# Antibody Fv design against a ChrR-like cupin

The target was a ChrR-like cupin domain-containing protein from Actinomycetes.

Target sequence: MTDENSDVWVVQVDEVEAVEVAPGIRRRRLSTTEWASGWLYDFAPGAEWPEVDVHEGEERYYVVSGEFVDRGRRLGPGSYVVFAPGSRHQPRTDTGARMLGISILNR

Starting Fv, numbered sequentially along each chain: VH: QVQLQQSGPELVRPGASVKISCKASGYTLTNINRNWVKQRPGQGLEWIGWISPRNGDTKYNEKFKGKATLTVDKSSSTAFMQLSSLTSEDSAVYFCATLPGRSGDYWGQGTTVTVSS VL: DIVMTQAAFSNPVTLGTSASISCRSSKSYDPLDPFFDIYWYLQRPGQSPQLLIYRASKRASGVPDRFSGSGSGTDFALRISRVEAEDVGVYYCGQREALAITFGTGTKLELK

All structures and binding outcomes here came from computation, and none was measured.

## 1. VL Asp30Arg and VL Arg96Lys

This mutant showed far poorer predicted binding than the starting design, which remained the current lead. VL Asp30, in CDR-L1, had formed a salt bridge with target Arg29, while VL Arg96, in CDR-L3, had no steady contact. The mutant could not be placed reliably. Setting one arginine against another probably hurt, although neither mutation was tested alone.

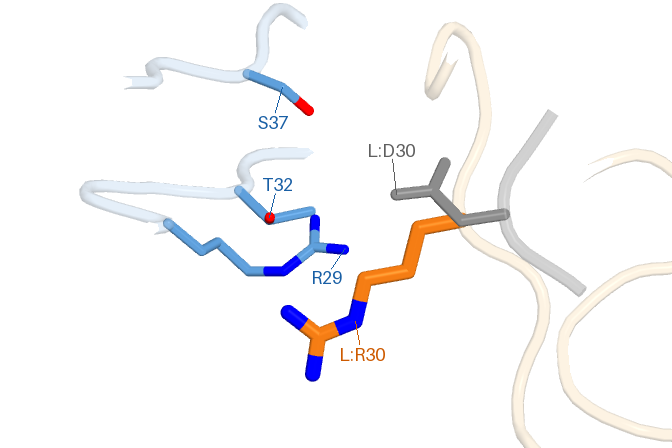
VL Asp30Arg with target Arg29, Thr32 and Ser37, showing the old side chain in gray, the new one in orange and the target's residues in blue. Each close-up shows one of several predicted models, with close polar atoms joined by dashes; the text goes by what most predictions agree on, which may be fewer bonds.

## 2. VL Asp33Gln

Predicted binding after VL Asp33Gln was far worse than that of the current lead. The CDR-L1 aspartate had formed salt bridges with target Arg27 and Arg29 and rested against Trp39. Glutamine, which is longer and uncharged, left the binding mode uncertain, suggesting that these arginines needed an acidic partner.

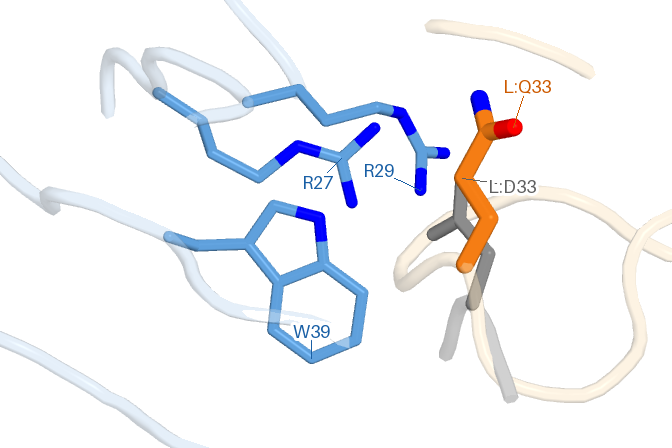
VL Asp33Gln, laid onto the earlier design's pose, with target Arg27, Arg29 and Trp39.

## 3. VL Phe35Tyr

All told, the VL Phe35Tyr mutant was predicted to bind far more weakly. The CDR-L1 phenylalanine had nestled among target Val21, Ala22, Tyr41, Trp49 and Pro50. Tyrosine added only a hydroxyl, yet no dependable complex emerged. This largely nonpolar pocket may have lacked room or a hydrogen-bond partner for it.

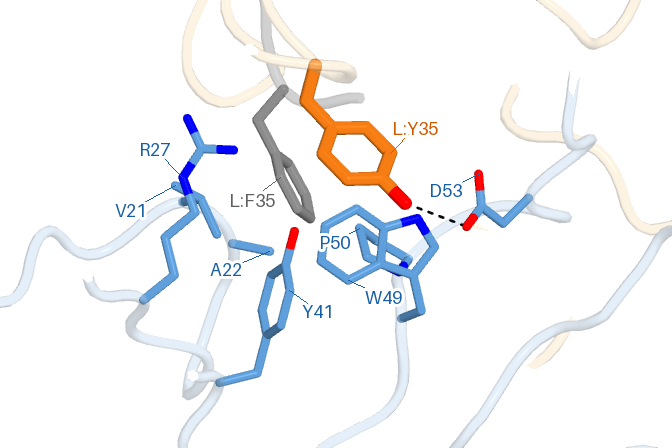
VL Phe35Tyr with target Val21, Ala22, Tyr41, Trp49 and Pro50.

## 4. VL Asp30Asn and VL Leu32Ile

For predicted binding, this CDR-L1 pair was strongly detrimental. VL Asp30 had paired with target Arg29, and VL Leu32 had touched target Ala36 and Leu105. The mutant had no well-defined position on the target. Either the lost charge or isoleucine's branch near the backbone could have been responsible.

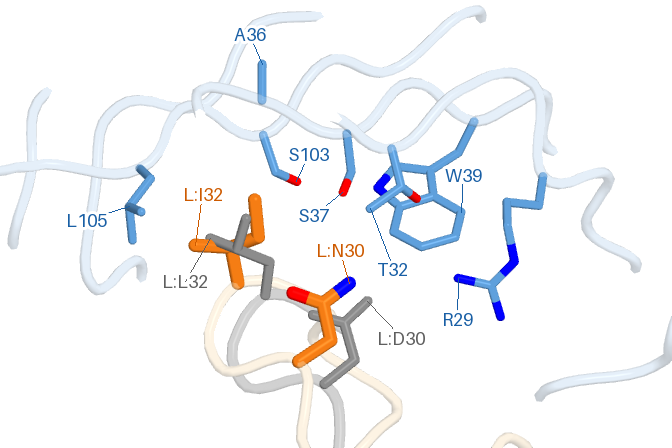
VL Asp30Asn and VL Leu32Ile with target Arg29, Ala36 and Leu105.

## 5. VH Asn31Asp

When VH Asn31Asp was modeled, the complex was stabilized, and this mutant became the current lead. Neither residue at this CDR-H1 position made steady contact with the target. Elsewhere, VL Leu99 gained packing against target Pro50, but the contacts did not reveal how the added charge helped.

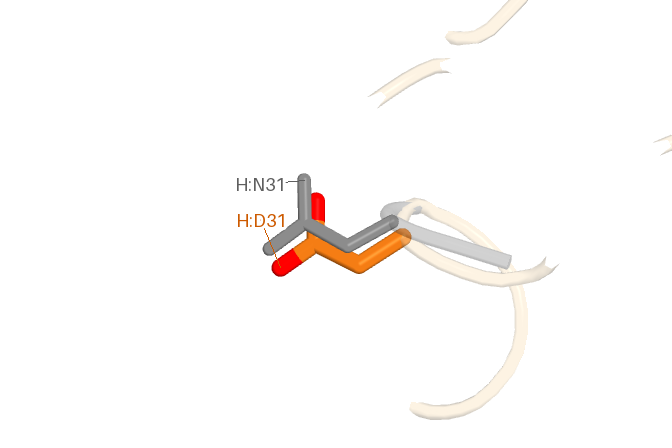
VH Asn31Asp, with the old binder laid onto the new pose and no target residue close enough to be drawn.

## 6. VL Leu99Asn

The VL Leu99Asn mutant showed far poorer predicted binding. The CDR-L3 leucine had lain against target Ala22 and Pro50, and with asparagine the docking became unreliable. A shorter, polar side chain was probably a poor cover for this nonpolar patch.

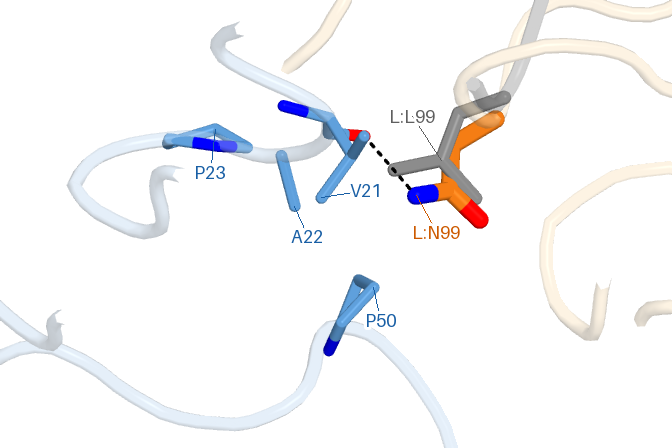
VL Leu99Asn with target Val21, Ala22, Pro23 and Pro50.

## 7. VL Asp30Gly, Leu32Ala, Asp33Asn and Phe35Asp

Computed binding after these four CDR-L1 mutations was far worse than that of the current lead. The two VL aspartates had engaged target Arg27 and Arg29. VL Leu32 had touched target Ala36, Ser37, Ser103 and Leu105, and VL Phe35 had filled the pocket. No credible pose remained once both charges and both large hydrophobic side chains were gone, and their separate effects could not be distinguished.

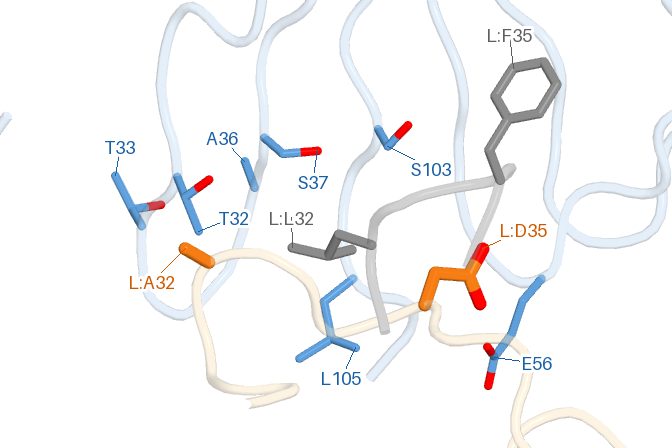
VL Phe35Asp and VL Leu32Ala, laid onto the earlier design's pose, with target Ala36, Ser37, Glu56, Ser103 and Leu105.

## 8. VL Lys58Arg

All told, the VL Lys58Arg mutant was predicted to bind about as well as the current lead, which was retained. The CDR-L2 lysine had packed against target Glu56 and formed a salt bridge with it. Arginine kept the salt bridge without the packing, so either positive side chain appeared adequate.

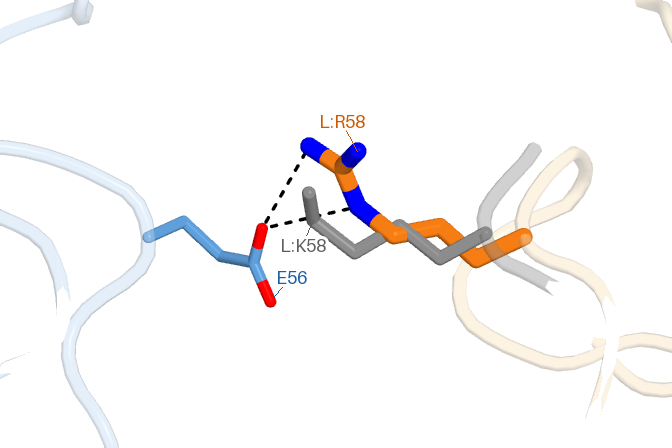
VL Lys58Arg with target Glu56.

## 9. VL Leu99Gly

For modeled binding, VL Leu99Gly was highly detrimental. Glycine removed the side chain that had covered target Ala22 and Pro50, and the Fv's placement became uncertain. Together with the asparagine mutant, this suggested that the position needed hydrophobic bulk.

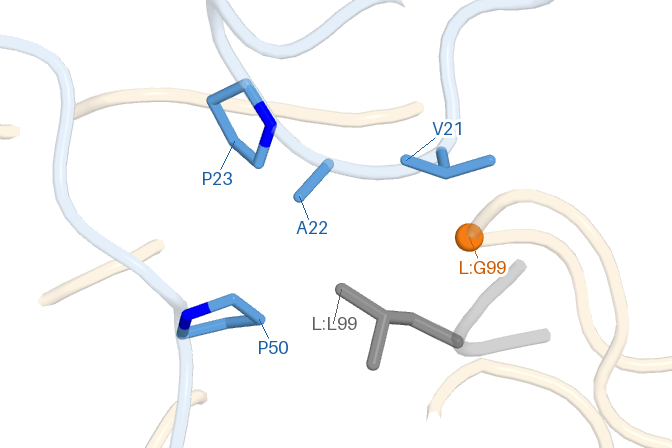
VL Leu99Gly with target Val21, Ala22, Pro23 and Pro50.

## 10. VL Phe35Ile

When VL Phe35Ile was modeled, the complex was greatly destabilized. Isoleucine still reached target Val21 and Trp49 and now touched Arg27, but it missed Tyr41 and Pro50. VL Leu32 also lost target Ser37 and Ser103, and VL Pro34 lost target Trp49, although VH Trp50 gained target Pro50. Hydrophobicity alone was apparently insufficient without the shape of the flat ring.

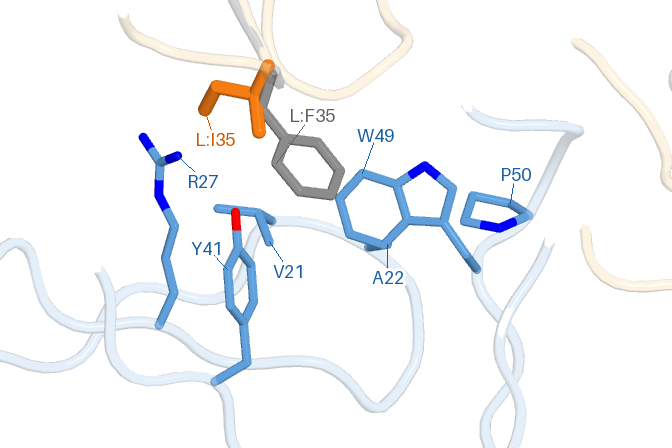
VL Phe35Ile with target Val21, Arg27, Tyr41, Trp49 and Pro50.

## 11. VH Leu99Val

The VH Leu99Val mutant showed better predicted binding and became the current lead, keeping VH Asp31. Neither leucine nor valine at this CDR-H3 position touched the target consistently, but VH Trp50 in CDR-H2 gained packing against target Pro50. The smaller side chain may have acted indirectly, by letting neighboring loops settle differently.

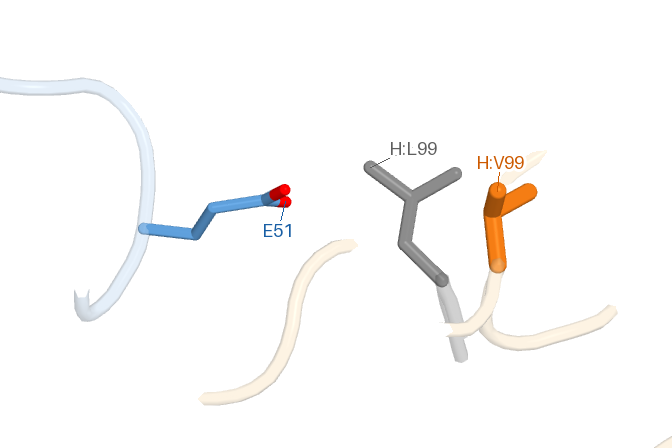
VH Leu99Val with target Glu51.

## 12. VL Phe35Asp

Predicted binding after VL Phe35Asp was far worse than that of the current lead. Aspartate formed a salt bridge with target Arg27 and still touched Trp49, but it gave up Val21, Ala22, Tyr41 and Pro50 and sat near the like-charged Asp53. VH gained contacts with target Glu51, Val52 and Gln90 while losing packing on Pro23, and VL Leu32 lost target Ala36. The new polar interactions apparently could not make up for a poorly filled pocket.

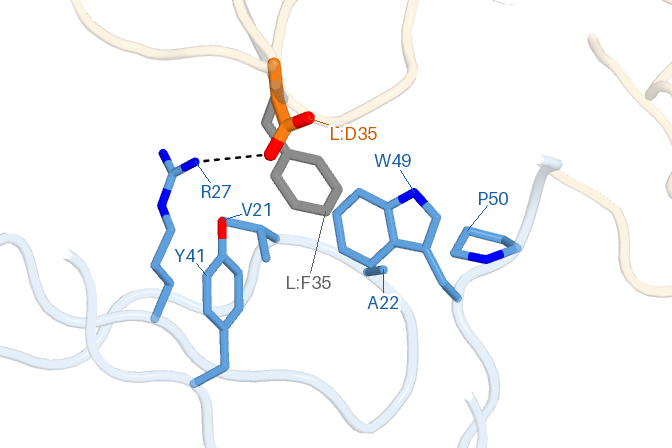
VL Phe35Asp with target Val21, Ala22, Arg27, Tyr41, Trp49 and Pro50.

## 13. VH Gly101Arg and VH Gly104Tyr

All told, this mutant was predicted to bind more weakly. Neither CDR-H3 glycine had made steady contact. VH Arg101 gained a salt bridge with target Asp53, while VH Tyr104 found no lasting partner. Meanwhile, target Pro50 lost both its packing with VH Trp50 and its backbone hydrogen bond with VH Asn33. Either larger side chain may have shifted the loops at a cost that outweighed the salt bridge.

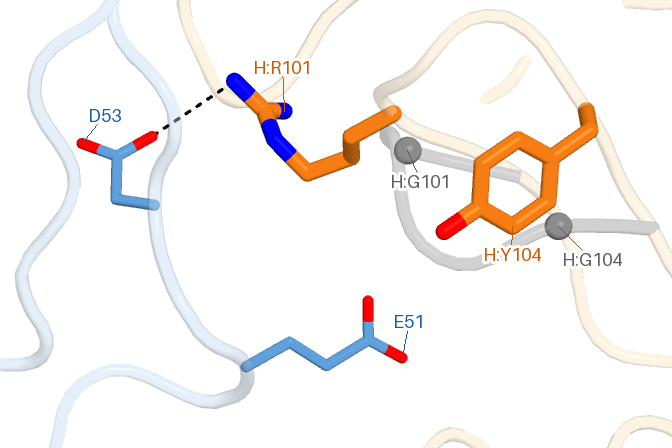
VH Gly101Arg and VH Gly104Tyr with target Glu51 and Asp53.

## 14. VH Asp57Asn with VL Asp30Leu, Pro34Thr and Phe35Gly

For computed binding, this combination was severely detrimental. VH Asp57 in CDR-H2 had touched target Pro23, VL Asp30 had paired with target Arg29, and VL Pro34 had rested on target Trp39 and Trp49. The mutant yielded no trustworthy complex. Removing the VL Phe35 ring was a plausible cause, given the earlier mutants there, but its effect was not isolated.

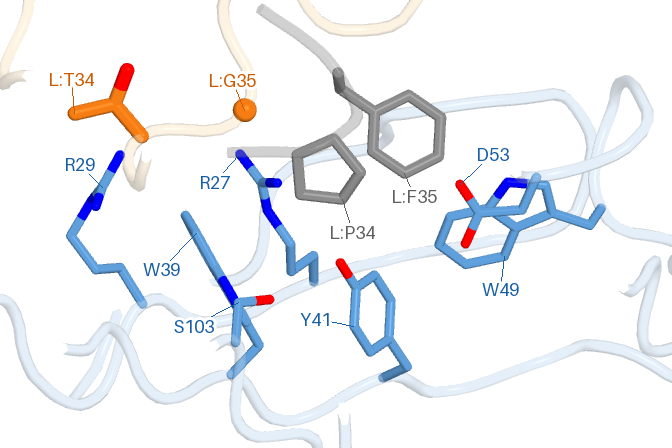
VL Phe35Gly and VL Pro34Thr, laid onto the earlier design's pose, with target Arg27, Trp39, Tyr41 and Trp49.

## 15. VH Ile32Tyr and Asp57Asn with VL Asp30Glu and Glu97Tyr

When these four mutations were modeled, the complex was stabilized, and all were carried into the current lead. VH Tyr32 in CDR-H1 hydrogen-bonded to target Arg88, and VL Tyr97 in CDR-L3 grazed target Arg27, where the original residues had made no steady contact. VH Asn57 stayed against target Pro23, and VL Glu30 preserved the salt bridge with target Arg29.

Elsewhere, VH Asn33 gained packing and a backbone hydrogen bond with target Glu51, and VH Asn55 hydrogen-bonded to target Glu48. VH Trp50 lost target Pro50, and VL Asp33 lost its bridge to target Arg29. The longer tyrosines may have extended the interface, but no single mutation could be credited.

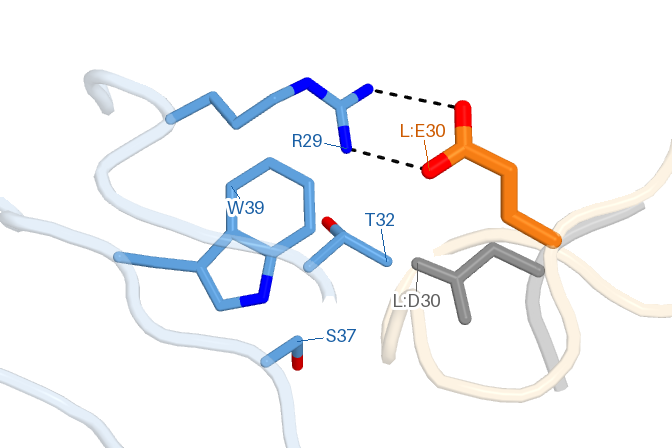
VL Asp30Glu with target Arg29, Thr32, Ser37 and Trp39.

## 16. VH Asn57Asp and VL Glu30Asp

This double reversion showed essentially unchanged predicted binding, so the current lead kept VH Asn57 and VL Glu30. The restored aspartates maintained the respective contacts with target Pro23 and Arg29. VH Trp50 regained target Pro50, while VH Tyr32 lost its bond to target Arg88 and VH Asn33 lost target Glu51. The previous gain therefore probably came from one or both tyrosines, though it did not seem to require the Arg88 bond.

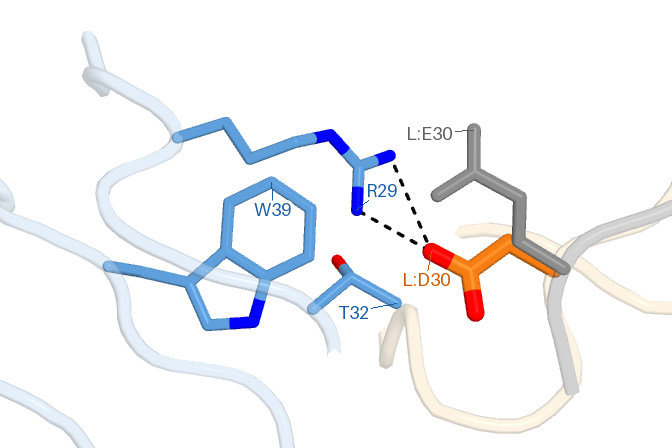
VL Glu30Asp with target Arg29, Thr32 and Trp39.

## 17. VH Asn33Gly and VH Pro100Asn

Predicted binding after this pair was better than that of the current lead, and both mutations were kept. In CDR-H1, VH Gly33 retained the backbone hydrogen bond to target Glu51 but gave up asparagine's packing there and its bond to the Pro50 backbone. VH position 100, in CDR-H3, had no steady contact before or after.

VH Asp31 gained a backbone-to-backbone hydrogen bond with target Val52. VH Trp50 packed on target Pro50 and hydrogen-bonded to Glu51, which lost its contact with VH Val99. Glycine may have let this target loop approach more closely, although replacing the rigid proline could also have contributed.

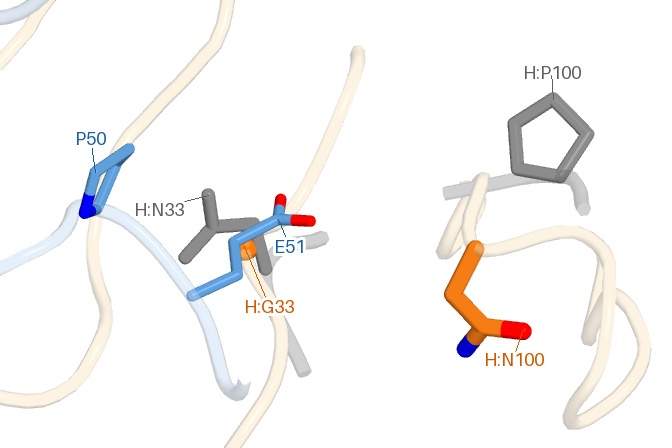
VH Asn33Gly and VH Pro100Asn with target Pro50 and Glu51.

## 18. VL Asp33Arg

All told, the VL Asp33Arg mutant was predicted to bind far more weakly. Aspartate had paired with target Arg27 and touched Trp39, whereas arginine lay against Val19 and Val21 instead. VL Glu30 took up a salt bridge with target Arg27, and VL Pro34 met target Val21 and Arg27. However, VH Asp31 lost its bond to target Val52, and VH Trp50 lost target Pro23 and its bond to Glu51. Charge repulsion probably displaced CDR-L1 and disturbed the wider interface.

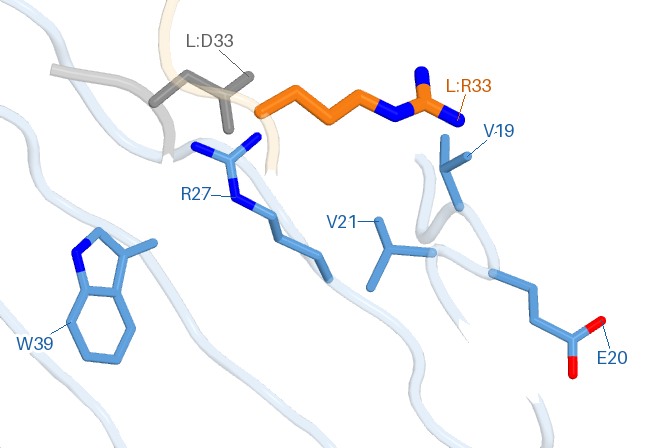
VL Asp33Arg with target Val19, Val21, Arg27 and Trp39.

## Final design and what the predictions favor

Mutant 17 was the best overall, with a confidently modeled interface and far better predicted binding than the starting design. It carried VH Asn31Asp, Ile32Tyr, Asn33Gly, Asp57Asn, Leu99Val and Pro100Asn, together with VL Asp30Glu and Glu97Tyr.

Final sequence: VH: QVQLQQSGPELVRPGASVKISCKASGYTLTDYGRNWVKQRPGQGLEWIGWISPRNGNTKYNEKFKGKATLTVDKSSSTAFMQLSSLTSEDSAVYFCATVNGRSGDYWGQGTTVTVSS VL: DIVMTQAAFSNPVTLGTSASISCRSSKSYEPLDPFFDIYWYLQRPGQSPQLLIYRASKRASGVPDRFSGSGSGTDFALRISRVEAEDVGVYYCGQRYALAITFGTGTKLELK

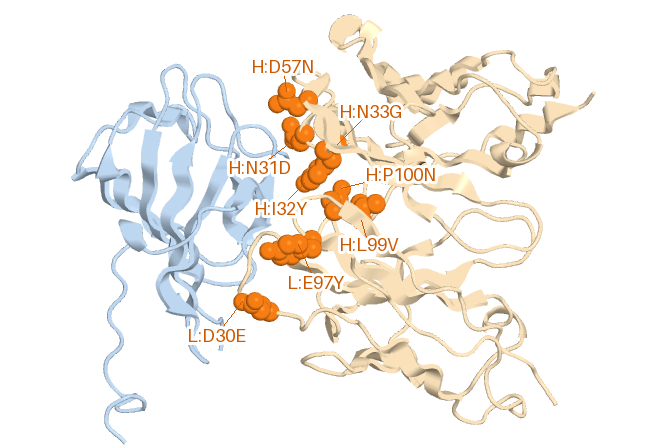
The whole final complex, with the target in pale blue, the binder in pale orange and side chains that differ from the start as orange spheres.

The predictions favored a core built on VL: Phe35 in the pocket formed by target Val21, Ala22, Tyr41, Trp49 and Pro50, and hydrophobic Leu99 over target Ala22 and Pro50. Target Arg27 and Arg29 were best met by acids, with aspartate at VL 33 and either aspartate or glutamate at VL 30. VL Leu32 and Pro34 added packing on target Leu105 and Trp39, respectively, though neither was mutated alone.

Gains came from around this core. The favored arrangement had tyrosines at VH 32 and VL 97, valine at VH 99, and glycine at VH 33 alongside asparagine at VH 100. The CDR-H1 backbone bonded to target Glu51 and Val52, with VH Trp50 against target Pro23 and Pro50. Target Glu48, Glu51 and Glu56 were matched by VH Arg54, VL Arg96 and VH Arg102, respectively.

The changes to avoid, according to the predictions, were neutralizing or reversing the CDR-L1 charges, making VL Leu99 small or polar, enlarging both CDR-H3 glycines together, and replacing VL Phe35, even with tyrosine.